User: Which surface does this small helical binder cover on its target, a TonB-dependent receptor plug domain-containing protein from Gemmatimonadota?

Target: MRMNMLRMIAVMAFALAACGPAGTSAPGRGNSRLITEQEIQESPTTNLLETVQRLRPGWLTPRYHGGSRGYPAVFVGSQRYGEIDYLRNVETANVREVHFFDPVAASARFGRNVPFGVIQVIVDIGG

Starting binder: QRRRREKEAVAEYLRRRFRRLLRRIRRRAEADGVDAEEYRRFEQYLEDSFESYLRQFRESDLDREDAYEDLADLFADWYDDFEEFLREERRRR

Here is the predicted structure of the unmutated complex.
Amino acid sequence: MRMNMLRMIAVMAFALAACGPAGTSAPGRGNSRLITEQEIQESPTTNLLETVQRLRPGWLTPRYHGGSRGYPAVFVGSQRYGEIDYLRNVETANVREVHFFDPVAASARFGRNVPFGVIQVIVDIGG
Amino acid sequence: QRRRREKEAVAEYLRRRFRRLLRRIRRRAEADGVDAEEYRRFEQYLEDSFESYLRQFRESDLDREDAYEDLADLFADWYDDFEEFLREERRRR
């Protein structure tokens, strides 16, 4: 317990120092774990992998779990569709918003088969 | 151009911060007595992940503040990864 508190304190202090000391009067993206409908519509990209690459590149880095590395799973709504390369097949015209869940949040929402997190695509179901 | 120059300045700052993180976790790994070869493999994962982020950042639309926010999130994740690595090494001993 005490070791965990010291680690958490160190991480928090380090993260605060990383928040950029100069001139942050307003948040850049507002929410780093969400690509909004407005952001998607304003992006010149036509496939979702390129959109995420441009707007949320941190979602596309490898993750670590249990001695292994991997990438977030991709969901469309509640259905699992694959890994981050699947995003290349998703046209942005059909996308309402995109969410990122870190491994802890992903496990709570999507179960145990998402050790590297989740990118969830919410699509418009037209007509 | 100016945008490319700005991105490279941010990338250099991020690299300095990353090197500082590596020095801190190396000292903690040494103090904990973990195997040097196992620590080097874990350190290589962090280096690969950081370089992957930098490549993607350079091609992104992010400004400086966005990059700082990403860095904070990545450092938190990497510290969690390091804690997991230490737990695995303690079980092996």
């Amino acid at each position: 317990m005490r070791m965990n508190m010291l680690r958490m304190i160190a991480v928090m202090a380090f993260a605060l120092a990383a928040c950029g000391p100069a001139g942050t009067s307003a948040p850049g993206r507002g929410n780093s774990r969400l690509i909004t409908e407005q952001e998607i519509q304003e992006s010149p990209t036509t496939n979702l992998l390129e959109t995420v690459q441009r707007l949320r590149p941190g979602w596309l880095t490898p993750r670590y779990h249990g001695g292994s590395r991997g990438y977030p799973a991709v969901f469309v709504g509640s259905q699992r569709y694959g890994e981050i390369d699947y995003l290349r097949n998703v046209e942005t015209a059909n996308v309402r918003e995109v969410h990122f869940f870190d491994p802890v949040a992903a496990s709570a929402r999507f179960g145990r088969n998402v050790p590297f997190g989740v990118i969830q695509v919410i699509v418009d179901i037209g007509g | 151009q100016r945008r490319r120059r700005e991105k490279e300045a941010v990338a250099e700052y991020l690299r300095r911060r990353f090197r500082r993180l590596l020095r801190r976790i190396r000292r903690r790994a040494e103090a904990d007595g973990v195997d040097a070869e196992e620590y080097r493999r874990f350190e290589q994962y962090l280096e690969d992940s950081f370089e992957s982020y930098l490549r993607q950042f350079r091609e992104s639309d992010l400004d400086r503040e966005d990059a700082y926010e990403d860095l904070a999130d990545l450092f938190a994740d990497w510290y969690d990864d390091f804690e997991e690595f230490l737990r695995e090494e303690r079980r092996r001993r």

Reply: It covers an arginine-rich stretch of the target from R54 to R69, running from a short helical region through T61 and P62 into strands, plus a loop carrying R29. The binder's second helix lays aromatic side chains along this stretch, a connecting loop meets target R54, L55 and P57, and the third helix supplies acidic groups. All structures and binding effects here are computed, not measured, and may be mistaken.

User: Take the binder as the parent, replacing it whenever a design does better. What does the swap L62->F do?

Reply: It is predicted to be strongly deleterious. Binder L62 sits in the connecting loop against target L55 and P57, whereas with phenylalanine no reliable bound arrangement emerges. The ring may be too bulky, but there are no trustworthy new contacts to check.

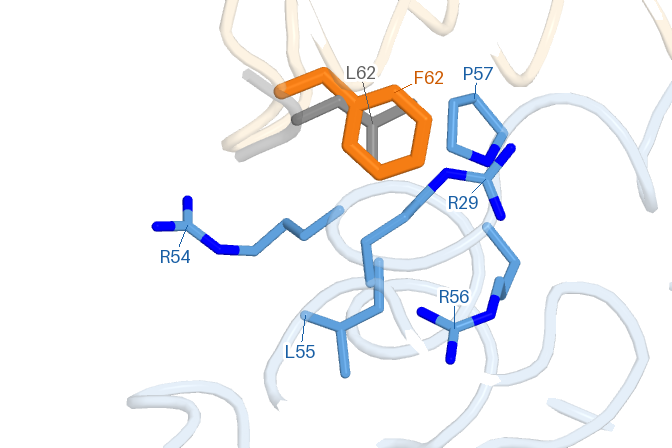
L62->F near target R54, L55 and P57, with the old side chain gray, the new one orange and target residues blue. The close-ups each come from a single predicted structure, whose polar contacts are dashed; the description keeps to bonds found in a majority of the models.

User: What about E83->L?

Reply: This design underperforms in silico. Neither side chain at this third-helix position holds a steady contact with the target. Neighboring binder E84 stops resting on target Y64, though that hardly explains the result.

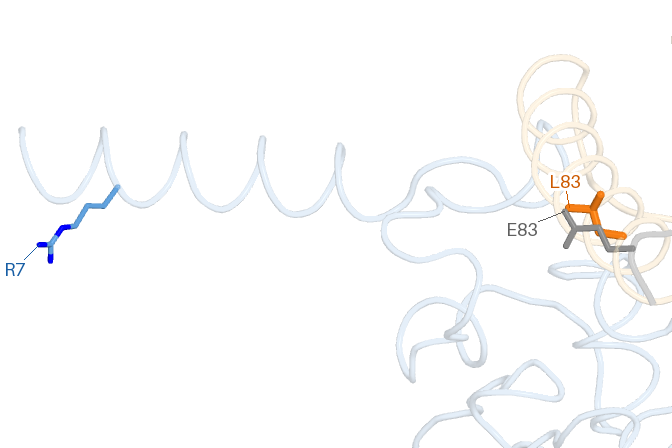
E83->L, with target R7 drawn.

User: And Y45->F?

Reply: That swap is predicted to be beneficial, and the design becomes the parent. In the second helix, tyrosine lies against target R63, Y64 and R69 and hydrogen-bonds to the Y64 backbone. Phenylalanine gives up that bond, keeps the packing and adds target P62. Binder L74 and W78 also settle onto target T61, and binder D77 onto target R63, while the D48 salt bridge to target R69 and the Y53 contact with target T61 disappear. Removing the hydroxyl plausibly lets the helices seat more snugly.

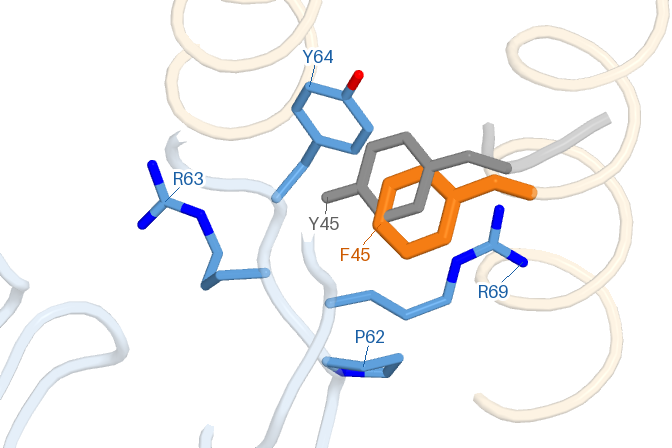
Y45->F among target P62, R63, Y64 and R69.

User: With F45 in place, how does E59->K fare?

Reply: It is predicted to be neutral, so the parent stays. Glutamate at the end of the second helix only grazes target R54, and lysine only grazes target Q53. Such a marginal position seems able to take either charge.

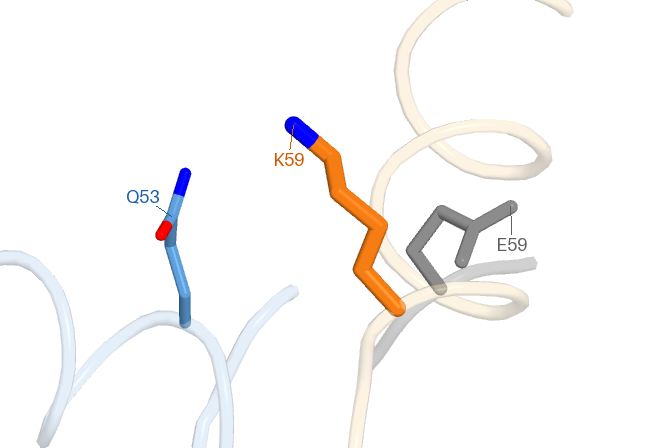
E59->K beside target Q53.

User: What happens with E84->A?

Reply: The design performs on a par with the parent in silico. Binder E84, in the third helix, leans on target Y64 and hydrogen-bonds to the G66 backbone, and alanine does neither. The binder shifts, losing some packing but gaining, among other contacts, a hydrogen bond from its D70 to the target G58 backbone. The glutamate looks dispensable.

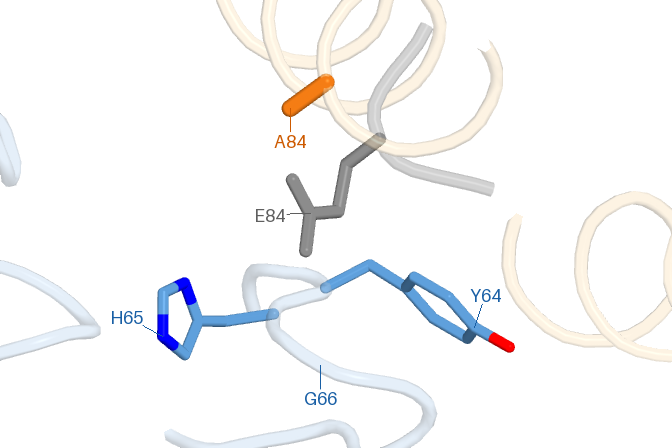
E84->A near target Y64, H65 and G66.

User: How about L74->E?

Reply: It underperforms badly in silico. Leucine in the third helix packs against target T61. Glutamate hydrogen-bonds to that threonine and touches target G58, but binder L62, E69 and W78 lose contacts with target L55, R29 and T61, respectively. A hydrogen bond probably cannot repay the cost of putting a charge where leucine fits.

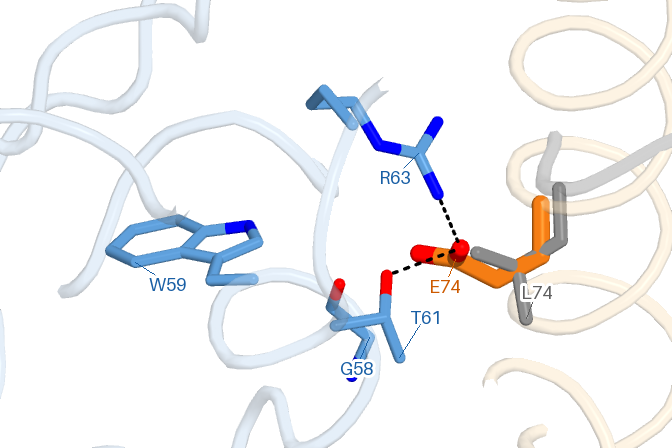
L74->E near target G58, W59, T61 and R63, with the old binder overlaid on the new pose.

User: Does E84->M change anything?

Reply: The swap is predicted to be neutral. Like alanine, methionine drops the glutamate's contacts with target Y64 and G66 and forms no lasting replacement. Binder D66 and E69 lose salt bridges to target R29 while D48 regains its bridge to target R69, so the changes may offset each other.

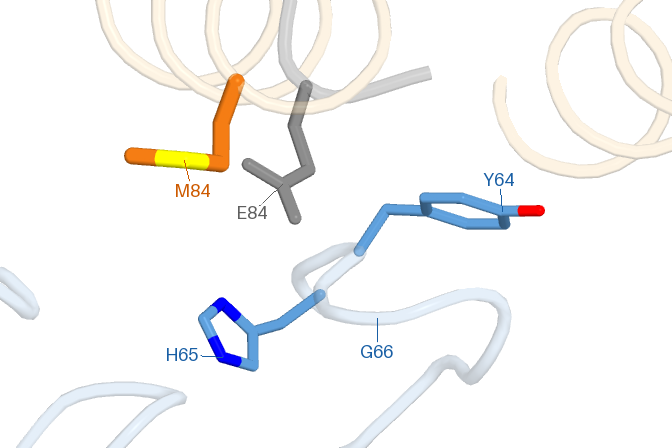
E84->M near target Y64, H65 and G66.

User: And E69->D?

Reply: In silico it matches the parent. The shorter acid loses the salt bridge that binder E69 makes from the third helix to target R29. Binder D66 and D70 also face that arginine, which may make this bridge redundant.

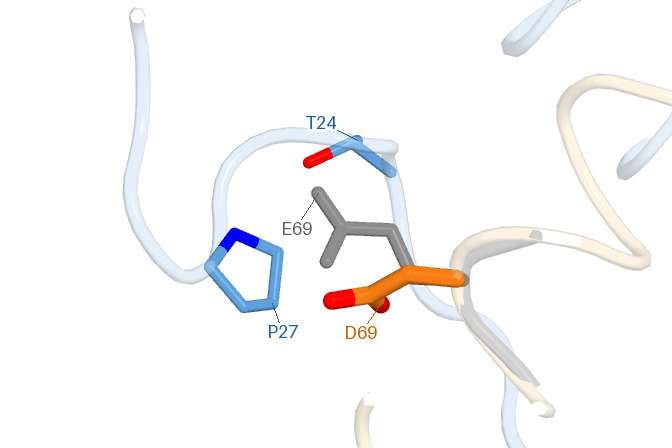
E69->D with target T24 and P27, the old binder overlaid on the new pose.

User: What does W78->R do?

Reply: It is predicted to be neutral. Tryptophan in the third helix rests on target T61, whereas arginine hydrogen-bonds to the target P62 backbone and brings a positive charge close to target R63. The new bond may balance the repulsion and lost packing.

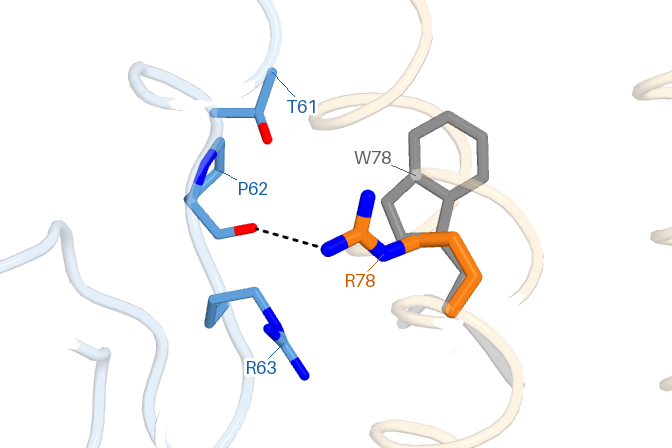
W78->R beside target T61, P62 and R63.

User: How does E59->S compare?

Reply: It ties with the parent in silico. The faint touch on target R54 goes, and serine makes no steady contact. Together with the lysine result, this suggests that binder position 59 contributes little.

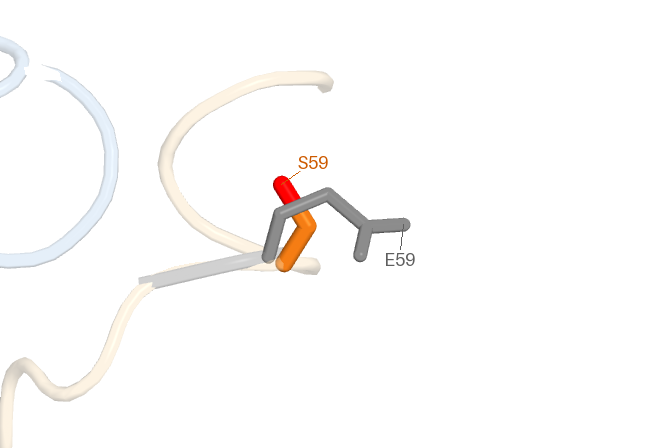
E59->S with the old binder overlaid on the new pose and no target residue close enough to draw.

User: What about F42->W?

Reply: The swap is predicted to be severely deleterious. Both rings pack from the second helix onto target Y64, but with tryptophan the binder moves. Its D66 loses a backbone hydrogen bond to target R29, its E69 loses the salt bridge there, and its D77 stops packing on target R63. The larger ring apparently holds its own contact at the expense of distant ones.

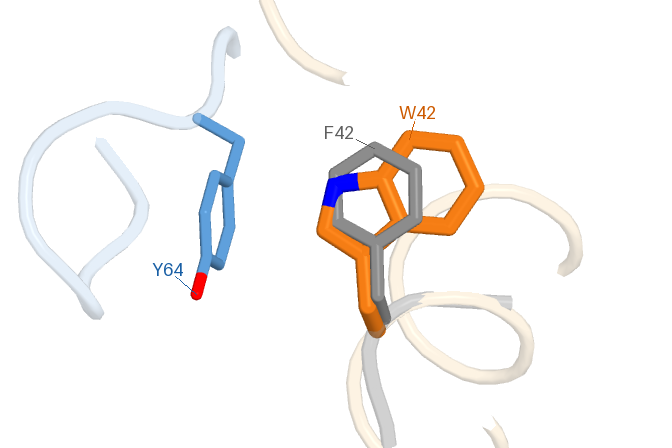
F42->W against target Y64, with the old binder overlaid on the new pose.

User: And L74->F?

Reply: This design underperforms by a wide margin in silico. Phenylalanine touches target T61 as leucine does, while binder Y53 replaces W78 against that residue. The contacts say little about so large a drop, but since glutamate also fares poorly, leucine's shape may matter as well as its nonpolar character.

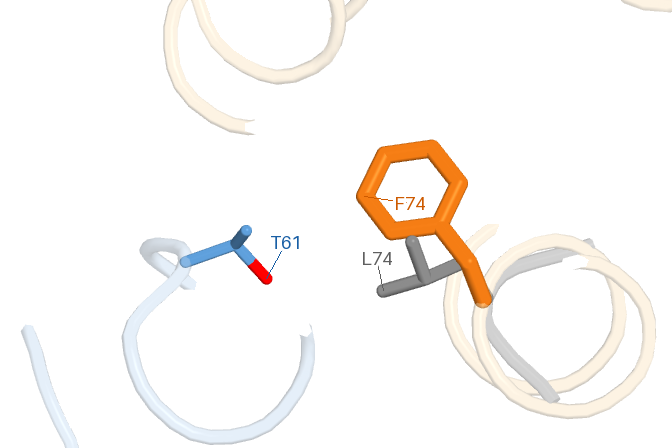
L74->F against target T61, with the old binder overlaid on the new pose.

User: What comes of S49->M?

Reply: It is predicted to be strongly deleterious. Serine in the second helix sits against target P62, and methionine extends to target R63 as well. Meanwhile binder F45 loses target P62, binder L62 loses target L55, and binder D66 loses its backbone bond to target R29. The long side chain probably crowds a spot suited to a small one.

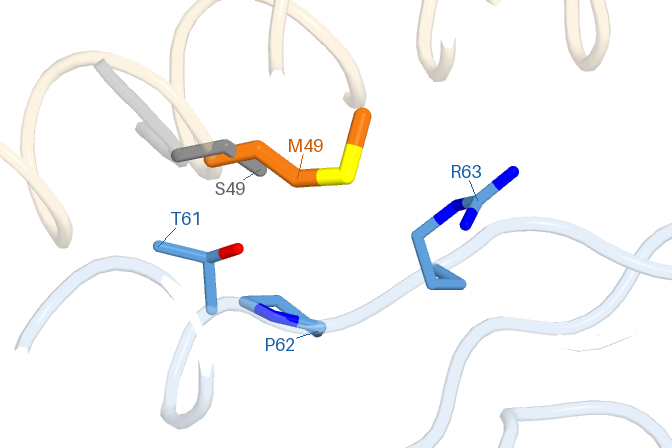
S49->M beside target T61, P62 and R63.

User: How does D81->V do?

Reply: It underperforms heavily in silico. In the parent, this third-helix aspartate packs against target R63 and Y64, forms a salt bridge with the arginine and hydrogen-bonds to the tyrosine's backbone. Valine keeps only the Y64 packing, and the binder shifts, with its D77, W78 and F85 losing packing too. The carboxylate likely anchors the helix to this strand.

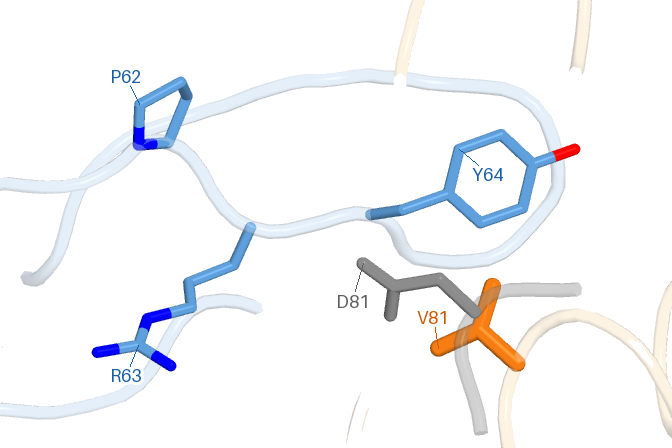
D81->V near target P62, R63 and Y64.

User: And D66->E?

Reply: The effect is predicted to be neutral. Near the start of the third helix, either acid packs on target R29 and forms a salt bridge with it. The backbone hydrogen bond is lost, so the retained charge pairing seems sufficient.

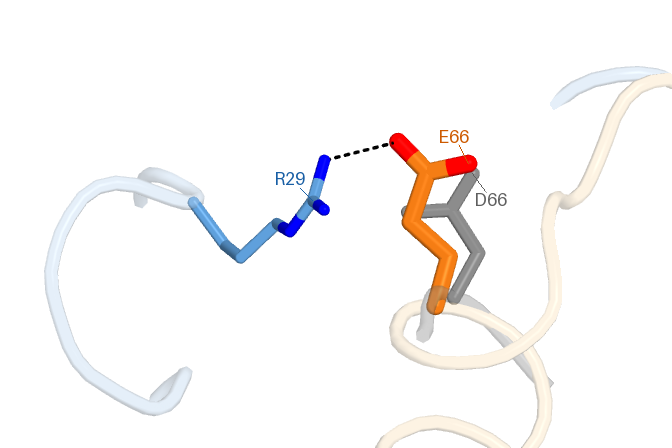
D66->E beside target R29, with the old binder overlaid on the new pose.

User: What does D77->G do?

Reply: It outperforms the parent in silico and takes its place. Aspartate packs on target R63 and forms a salt bridge, whereas glycine hydrogen-bonds to that arginine through its backbone. Binder W78 trades packing on target T61 for a hydrogen bond to the target P62 backbone, and binder Y53 returns to target T61. Glycine usually destabilizes a helix, but here it may make room for the arginine, which still has binder D81 as a charge partner.

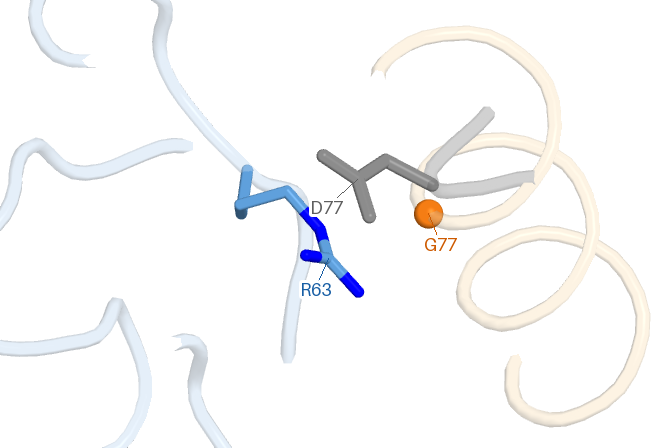
D77->G beside target R63.

User: With F45 and G77 carried forward, what about Q56->V?

Reply: It is predicted to be neutral. Glutamine in the second helix only brushes target Q53, P57 and L60, while valine packs against Q53 and P57. Binder D70 gains a bond to the target G58 backbone and binder E69 loses its bridge to target R29, with no clear net gain.

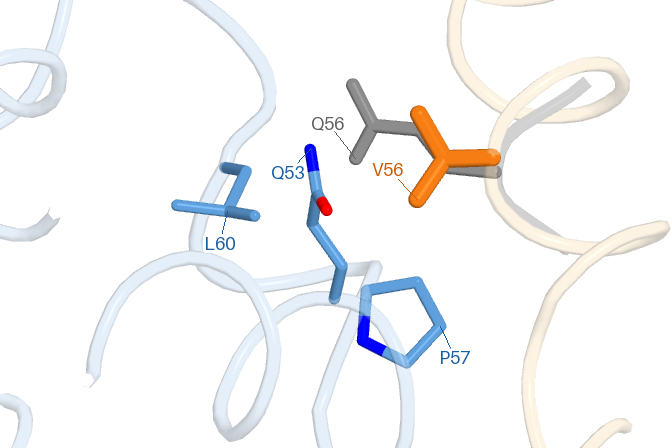
Q56->V near target Q53, P57 and L60.

User: And L74->Y?

Reply: The design sharply underperforms in silico. Tyrosine abandons leucine's contact with target T61 to touch G58 and hydrogen-bond to its backbone. The binder shifts, and its W78 loses the bond to target P62. As with glutamate and phenylalanine, the likely problem is a poor fit in a space that suits leucine.

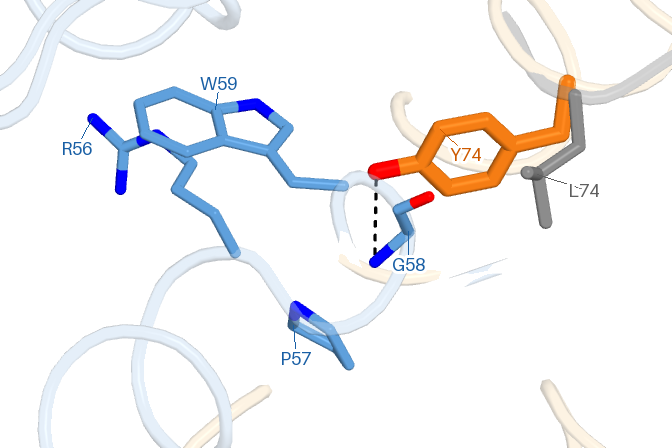
L74->Y near target R56, P57, G58 and W59, with the old binder overlaid on the new pose.

User: How does A9->E fare?

Reply: The swap is predicted to be neutral. This position is in the binder's first helix, and neither alanine nor glutamate steadily contacts the target, so the added charge probably has little to act on.

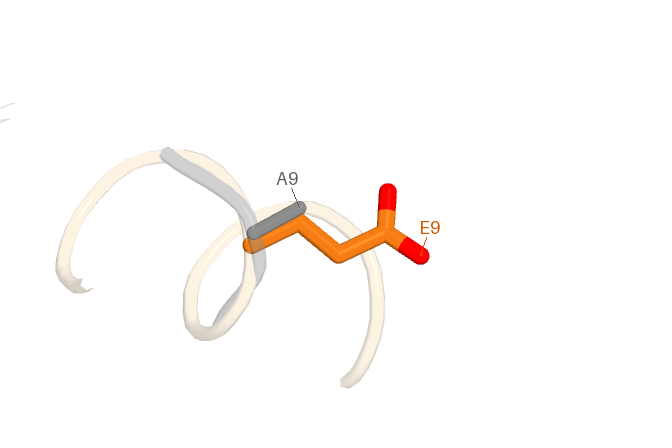
A9->E with the old binder overlaid on the new pose and no target residue within drawing range.

User: Which design is best overall?

Reply: The one carrying Y45->F and D77->G, which far outperforms the starting binder in silico and has a confidently predicted interface.

Best design: QRRRREKEAVAEYLRRRFRRLLRRIRRRAEADGVDAEEYRRFEQFLEDSFESYLRQFRESDLDREDAYEDLADLFAGWYDDFEEFLREERRRR

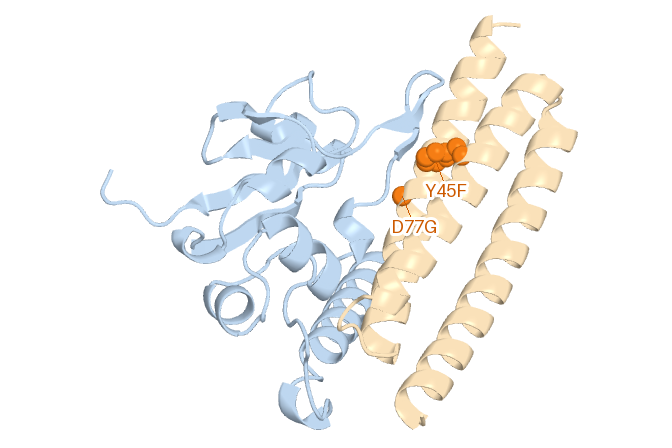
The whole final complex, with the target pale blue, the binder pale orange and side chains that differ from the start as orange spheres.

User: So what does this target want from a binder?

Reply: The predictions favor closely fitted side chains along target L55 to Y64. On the binder, that means phenylalanine at 42 against target Y64, phenylalanine at 45 across target P62 to Y64 and R69, a small serine at 49 against target P62, and leucines at 62 and 74 against target L55/P57 and T61, respectively. Binder Y53 also covers target P57, G58 and T61, though no swap tests it.

Around target R63, they favor aspartate at binder position 81 and glycine at 77. Binder D61 pairs with target R54, and the binder's acids at 66, 69 and 70 gather around target R29, where conservative swaps at 66 or 69 are tolerated. Binder positions 9, 56, 59, 78 and 84 accept the alternatives tried.

They disfavor extra bulk at binder positions 42, 49 and 62, an acid or aromatic ring at 74, valine at 81 and leucine at 83. Overall, fit appears to matter more for predicted binding than adding a hydrogen bond or salt bridge.